The target is a pyridoxamine 5'-phosphate oxidase N-terminal domain-containing protein from Cyanophyceae.

Target sequence: MPKLSSEKLHQLYHDFTKQFKSVVLATTSEIGEPQASYAPCVMDKARNIYVFVSGLSAHTQNLTTTGKVSALFVQDESQTTQMFARQRLSYSCTASLLERDSELWQAIAQQFEARFGSIVELMIGLPDFRIFQLRPHSGRFVLGFGAAYDIDPNDLSQLIDRKEDNDQTEGG

Starting nanobody, numbered sequentially along the chain: DVQLQESGGGLVQAGGSLRLSCAASGSVSSLNSMGWWRQAPGKEREFVARITSSGRIYLADSVKGRFTISIDSAENTLALQMNRLKPEDTAVYYCFATRNEVYWGQGTQVTVSS

Predicted structure:
């Protein structure tokens, strides 16, 4: 029996990030020290991720110096019936600081205000707070056992249909 | 729901002035900011100005020193005073307000003749 059409699979992928207001970050220092953290976020239609971070935080220093980050969206444990097959989406990203008061910065600041309310205005006005753009160049989406897909690096809206990785999905 | 009504657009000679107004109604007690974007023919929308609930003002570099944004919080009416207008300021000007999402007005045409 077929399980998922390509259309339904891509709909699930597109909708997955809509349940999250924050993203888990994996960064490294210039000497390779790993750092796990998280940040409040918004996304644009091209699937770029924007994070609101303090300039005093280790992950902000790491983003500034390395320009590299892995971004992870992971389904809440309370919604996961099998923890070995927990739904998740990760992106490997290049990170860039948004120029304060640029047009892009103003557009993203409006989105943060709409999502998180007026507290954003107070915090974002402080000179040590920053917005970084995280631009995905690769990624992996997991729906469950036998349902793991790579993100197309040439089109972030698409999943790669790989036979060896998802025989049940391919044969369904 | 937030409804926005713009007024004050029109035709003006280069070097002249216009004052745009935007009245906000509906669920306005918790607005986070208000402001203006503009769109010239064949171009993407361009940020102009924003004023926040705390009174912080943001202006695009292209309009600094010429445009002033203000709000009458008792009336929830936003104003944009535009001085020393240039033909490059010709655009449809859209008022916006933020609460739980970004709300937009229908736009008002400003035309600056040379």
């Amino acid at each position: 029996m077929p399980k998922l059409s390509s259309e339904k699979l891509h709909q699930l992928y597109h909708d997955f990030t809509k349940q999250f207001k924050s993203v888990v970050l994996a960064t490294t220092s210039e000497i390779g020290e790993p750092q796990a953290s998280y940040a409040p976020c918004v996304m644009d239609k091209a699937r770029n991720i924007y994070v609101f971070v303090s300039g005093l935080s280790a992950h902000t220093q790491n983003l500034t110096t390395t320009g590299k980050v892995s971004a992870l969206f992971v389904q809440d444990e309370s919604q996961t019936t099998q923890m070995f097959a927990r739904q998740r989406l990760s992106y490997s990203c290049t990170a860039s600081l948004l120029e304060r008061d640029s047009e892009l910065w103003q557009a993203i600041a409006q989105q943060f205000e709409a999502r998180f309310g007026s507290i954003v205005e107070l915090m974002i006005g402080l000179p040590d707070f920053r917005i970084f753009q995280l631009r995905p160049h690769s990624g992996r989406f997991v729906l469950g056992f036998g349902a793991a897909y790579d993100i197309d690096p040439n089109d972030l809206s698409q999943l790669i249909d790989r036979k060896e990785d998802n025989d049940q999905t391919e044969g369904g | 729901d937030v409804q926005l009504q713009e007024s004050g657009g029109g035709l003006v000679q280069a070097g002249g002035s216009l004052r745009l107004s935007c009245a906000a109604s509906g669920s306005v007690s918790s607005l986070n900011s208000m402001g203006w974007w503009r769109q010239a023919p064949g171009k993407e929308r361009e940020f102009v100005a924003r004023i926040t609930s705390s009174g912080r003002i943001y202006l695009a570099d292209s309009v600094k020193g010429r445009f002033t944004i203000s709000i009458d919080s008792a009336e929830n009416t936003l104003a944009l005073q535009m001085n020393r207008l240039k033909p490059e300021d010709t655009a449809v000007y859209y008022c916006f307000a933020t609460r739980n999402e970004v709300y937009w007005g229908q736009g008002t045409q400003v035309t600056v003749s040379s």

All structures and binding outcomes here are computed predictions, and none has been tested experimentally.

## Round 1: T98 in CDR3

What does T98->Y do for the starting nanobody?

Prediction: The variant is a poorer predicted binder. A small polar side chain becomes a large aromatic one, but neither design can be placed reliably on the target, so no contacts explain the difference.

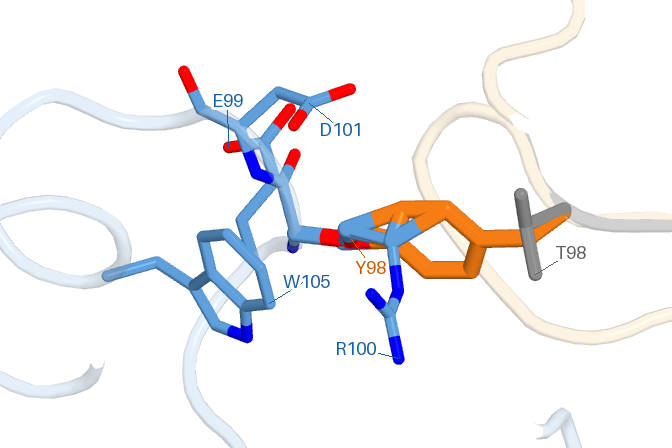
T98->Y near target E99, R100, D101 and W105, with the old binder laid onto the new pose, the old side chain gray, the new one orange and target residues blue. Only one of the repeated predictions is pictured each time, with dashes for its possible hydrogen bonds; the discussion ignores those that don't recur across predictions.

## Round 2: R56 in CDR2

How does the nanobody fare with R56->Y?

Prediction: The predicted effect is negative. Tyrosine removes a positive charge from the loop, though with the binding mode uncertain before and after, the loss cannot be tied to a target residue.

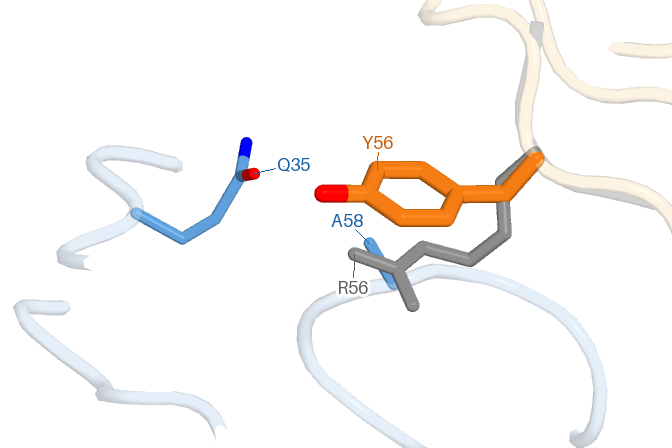
R56->Y near target Q35 and A58, with the old binder laid onto the new pose.

## Round 3: Y58 in CDR2

What happens with Y58->H?

Prediction: This substitution is predicted to impair binding. Histidine offers a smaller, more polar ring, but neither version has a trustworthy pose that would show why this matters.

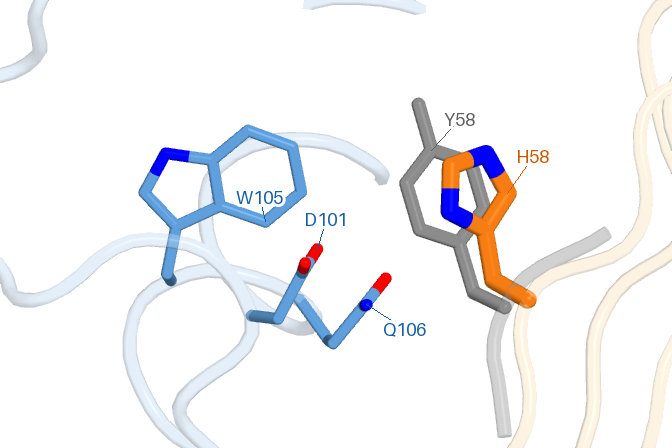
Y58->H with target D101, W105 and Q106.

## Round 4: S54 in CDR2

Does S54->D change predicted binding?

Prediction: Predicted binding is reduced. Aspartate puts a negative charge where there was a neutral hydroxyl. The nanobody's placement remains unresolved, leaving the cause open.

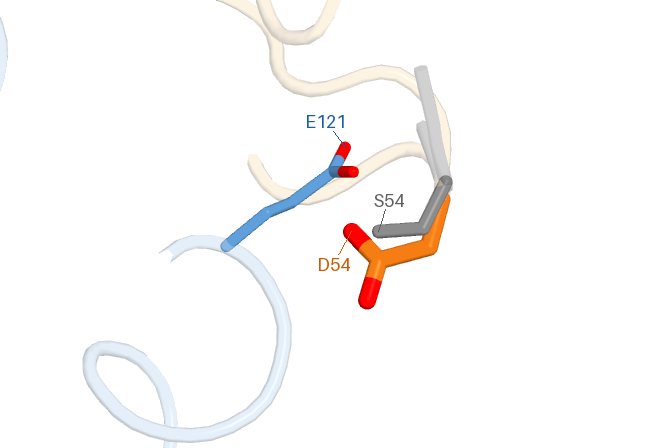
S54->D with target E121.

## Round 5: R50 in CDR2

What is the effect of R50->Y?

Prediction: It is predicted to be damaging. A flexible, charged side chain gives way to a neutral ring, again without a dependable interface to interpret. The starting nanobody remains the best design so far.

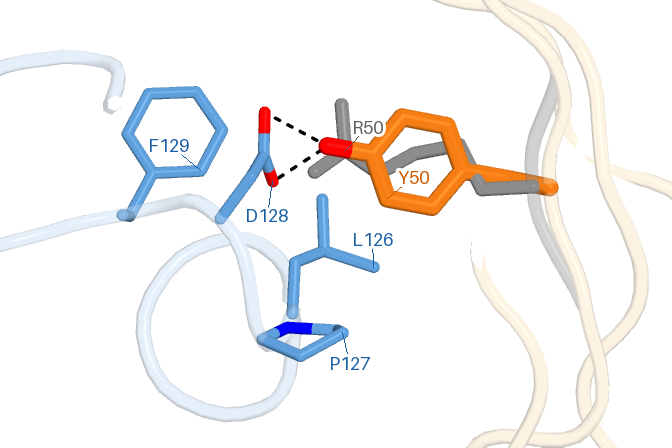
R50->Y near target L126, P127, D128 and F129, with the old binder laid onto the new pose.

## Round 6: S53 in CDR2

How does S53->K compare with the starting design?

Prediction: The variant is a better predicted binder. The nanobody now adopts a defined pose, yet its K53 makes no consistent contact with the target, so direct contacts do not explain the gain. Added positive charge may suit an acidic target surface, but that is conjecture. K53 is carried forward in the best design so far.

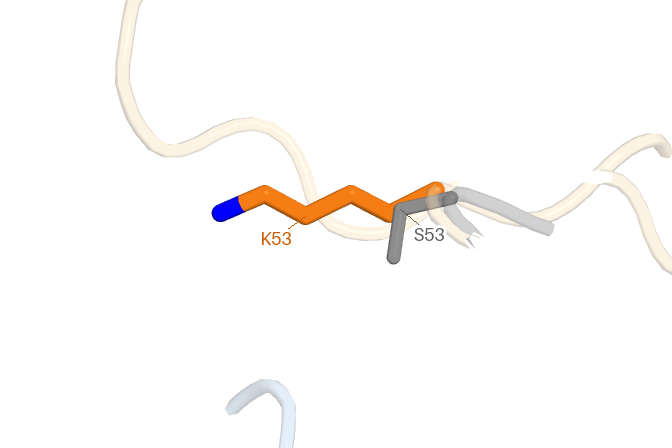
S53->K, with no target residue close enough to be drawn.

## Round 7: T98 with K53 in place

What does T98->Y do in this new background?

Prediction: Predicted binding is sharply reduced. The nanobody's T98 rests against Q110 and A114 on a target helix, and with tyrosine the model no longer finds a reliable pose. The ring may be too bulky for a spot that a short side chain fits.

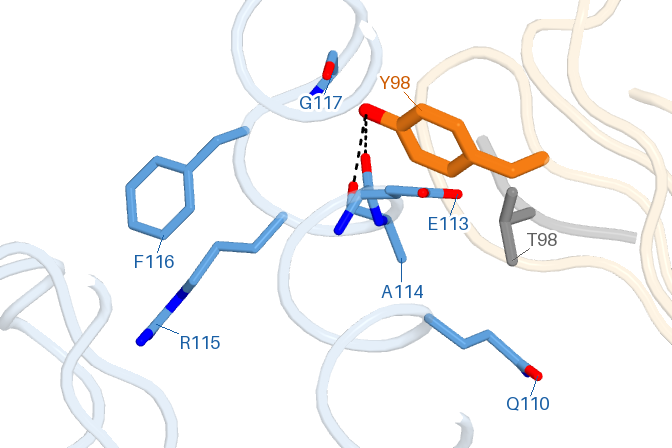
T98->Y with target Q110, E113, A114, R115, F116 and G117.

## Round 8: Y58 with K53 in place

How does Y58->R fare?

Prediction: The predicted effect is negative. The nanobody's Y58 lies against target W105 and Q106, whereas the arginine variant has no dependable placement. A broad aromatic face probably suits these neighbors better than a flexible, charged chain.

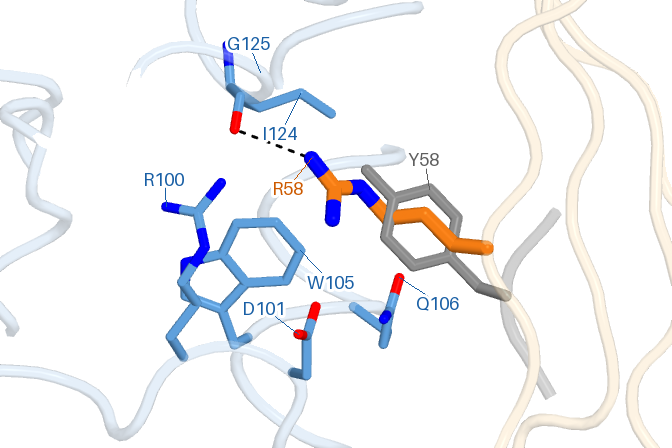
Y58->R with target R100, D101, W105, Q106, I124 and G125.

## Round 9: Another ring at position 58

What about Y58->H, now alongside K53?

Prediction: This is a much poorer predicted binder. Tyrosine's packing with target W105 and Q106 gives way to an uncertain pose. Taken with the arginine result, this suggests the site favors tyrosine's larger, more hydrophobic ring, and that aromaticity alone is insufficient.

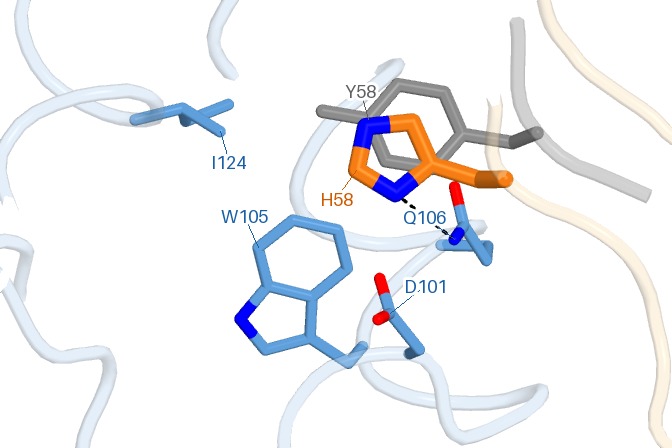
Y58->H with target D101, W105, Q106 and I124.

## Round 10: F96 in CDR3

What follows from F96->L?

Prediction: The substitution is predicted to impair binding. The nanobody's F96 sits against target Q110, and with leucine the pose becomes unreliable. Leucine is also hydrophobic, so the flat shape of phenylalanine may be what suits the glutamine side chain.

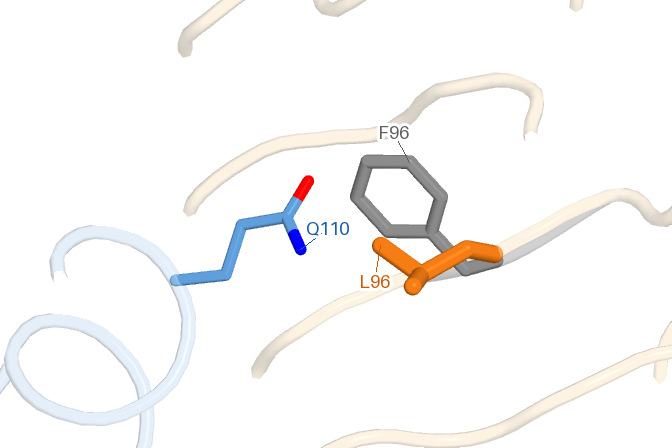
F96->L with target Q110.

## Round 11: S33 in CDR1

Does S33->G make a difference?

Prediction: Predicted binding is reduced. The nanobody's S33 forms a hydrogen bond with target E113, while the glycine variant cannot be placed with confidence. Losing the hydroxyl is a plausible cause, and glycine may also loosen the loop.

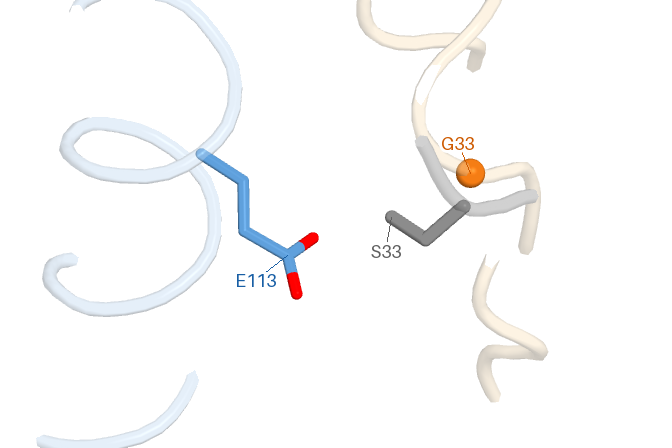
S33->G with target E113.

## Round 12: N32 in CDR1

How does the design respond to N32->R?

Prediction: The change is predicted to be damaging. The nanobody's N32 hydrogen bonds to the backbone of target E113 and S118 and nestles against G117. With arginine, no clear pose remains. So long a side chain may not fit this close to the target's backbone, even with a glutamate nearby.

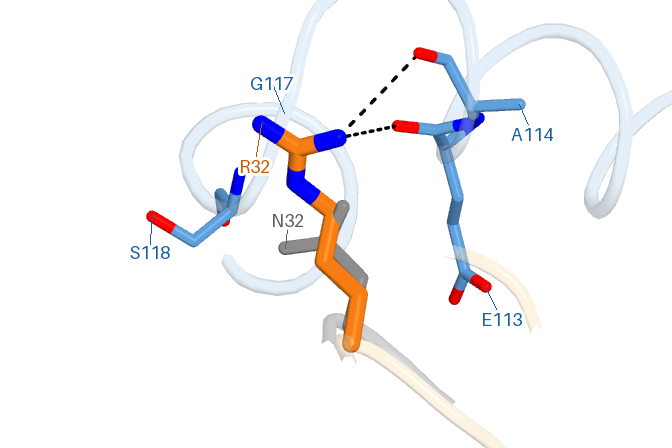
N32->R with target E113, A114, G117 and S118.

## Round 13: A flexible chain at position 98

What does T98->M do?

Prediction: The predicted effect is strongly negative. Threonine's contacts with target Q110 and A114 are again replaced by an unresolved pose. Methionine and tyrosine differ in chemistry but are both larger than threonine, which suggests limited room here. The design carrying only S53->K is still the best design so far.

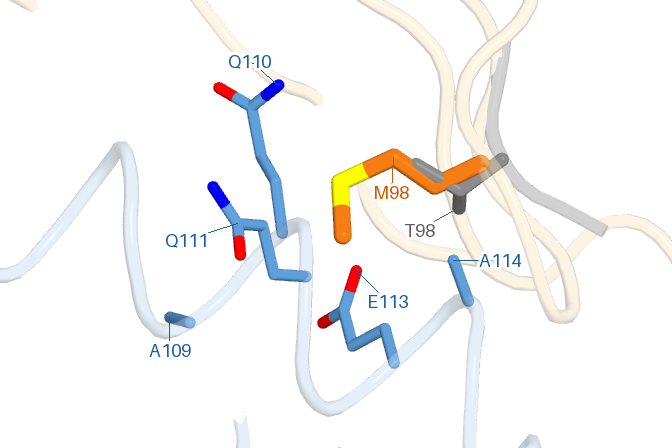
T98->M near target A109, Q110, Q111, E113 and A114, with the variant laid onto the earlier design's pose.

## Round 14: A branched chain at position 32

How does N32->V fare?

Prediction: Predicted binding is greatly improved. The nanobody gives up asparagine's hydrogen bonds to the backbone of target E113 and S118, and V32 instead packs against E113, G117 and E121. The effect also reaches CDR2, where R56 gains a salt bridge with target E121, a hydrogen bond to the backbone of L122 and contact with G125.

A compact nonpolar side chain may fit this surface more snugly than asparagine or the much longer arginine, letting the neighboring loop engage. V32 joins K53 in the best design so far.

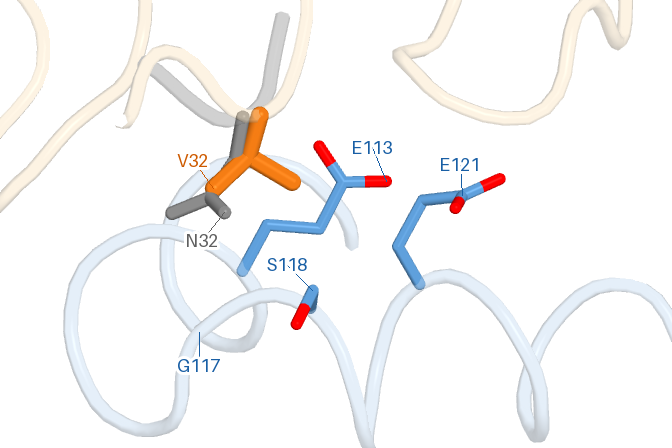
N32->V with target E113, G117, S118 and E121.

## Round 15: R56 with V32 and K53 in place

What does R56->Y do in this background?

Prediction: It is predicted to impair binding severely. The nanobody's R56 makes a salt bridge with target E121, hydrogen bonds to the backbone of E121 and L122, and leans on G125. Tyrosine only grazes E121, and the nanobody's V32 loses its own contact with that residue. Arginine's positive charge and multiple hydrogen bond donors probably anchor this end of the interface in a way a neutral ring cannot.

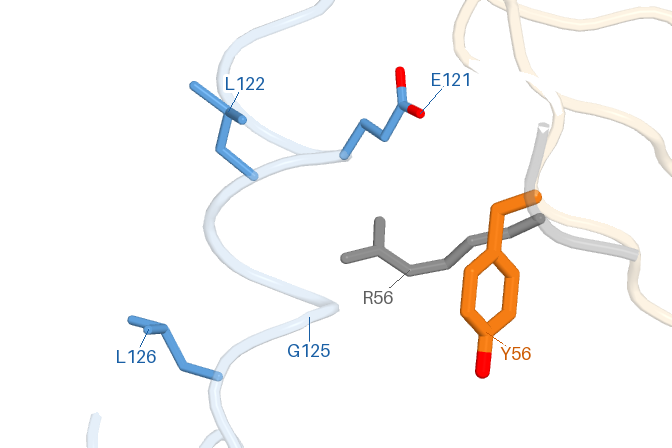
R56->Y with target E121, L122, G125 and L126.

## What this target wants from a binder

The best design overall carries S53->K and N32->V. It is a far better predicted binder than the start, with a modelled interface of moderate confidence.

Final sequence: DVQLQESGGGLVQAGGSLRLSCAASGSVSSLVSMGWWRQAPGKEREFVARITKSGRIYLADSVKGRFTISIDSAENTLALQMNRLKPEDTAVYYCFATRNEVYWGQGTQVTVSS

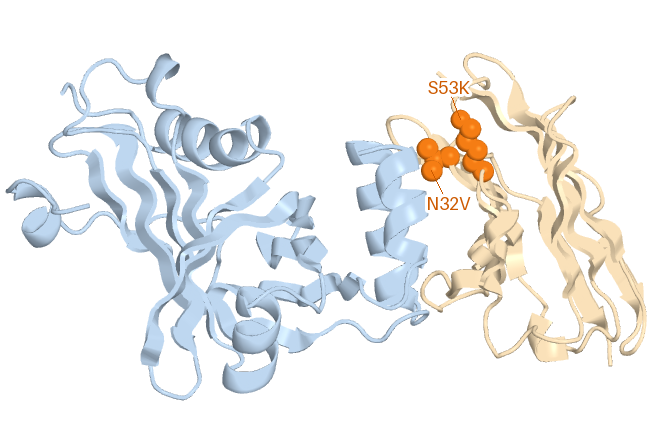
The final complex, with the target pale blue, the binder pale orange and the side chains that differ from the start as orange spheres.

The predictions favor a binder that covers the largely helical target surface from E103 to G125 and supplies positive charges and hydrogen bond donors to its glutamates. Target E121 pairs with the nanobody's R56 and accepts hydrogen bonds from T52 and S54. Target E113 pairs with R50 and accepts a hydrogen bond from S33. Lysine is favored over serine at nanobody position 53, though no direct contact accounts for it.

Aromatic side chains are favored at nanobody Y58, against target W105 and Q106, and at F96, against target Q110. The nanobody's W37, E46, F47 and V102 add contacts across target E103, Q106, A107 and Q110, but these positions were not varied. Compact side chains appear best at nanobody V32, beside target G117, and at T98, which ends up against target E113 and A114.

The predictions argue against long or bulky side chains at nanobody positions 32 and 98, replacing the aromatics at 58 and 96, trading either arginine at 50 or 56 for tyrosine, removing the hydroxyl at 33, and placing aspartate at 54, where it would probably face target E121.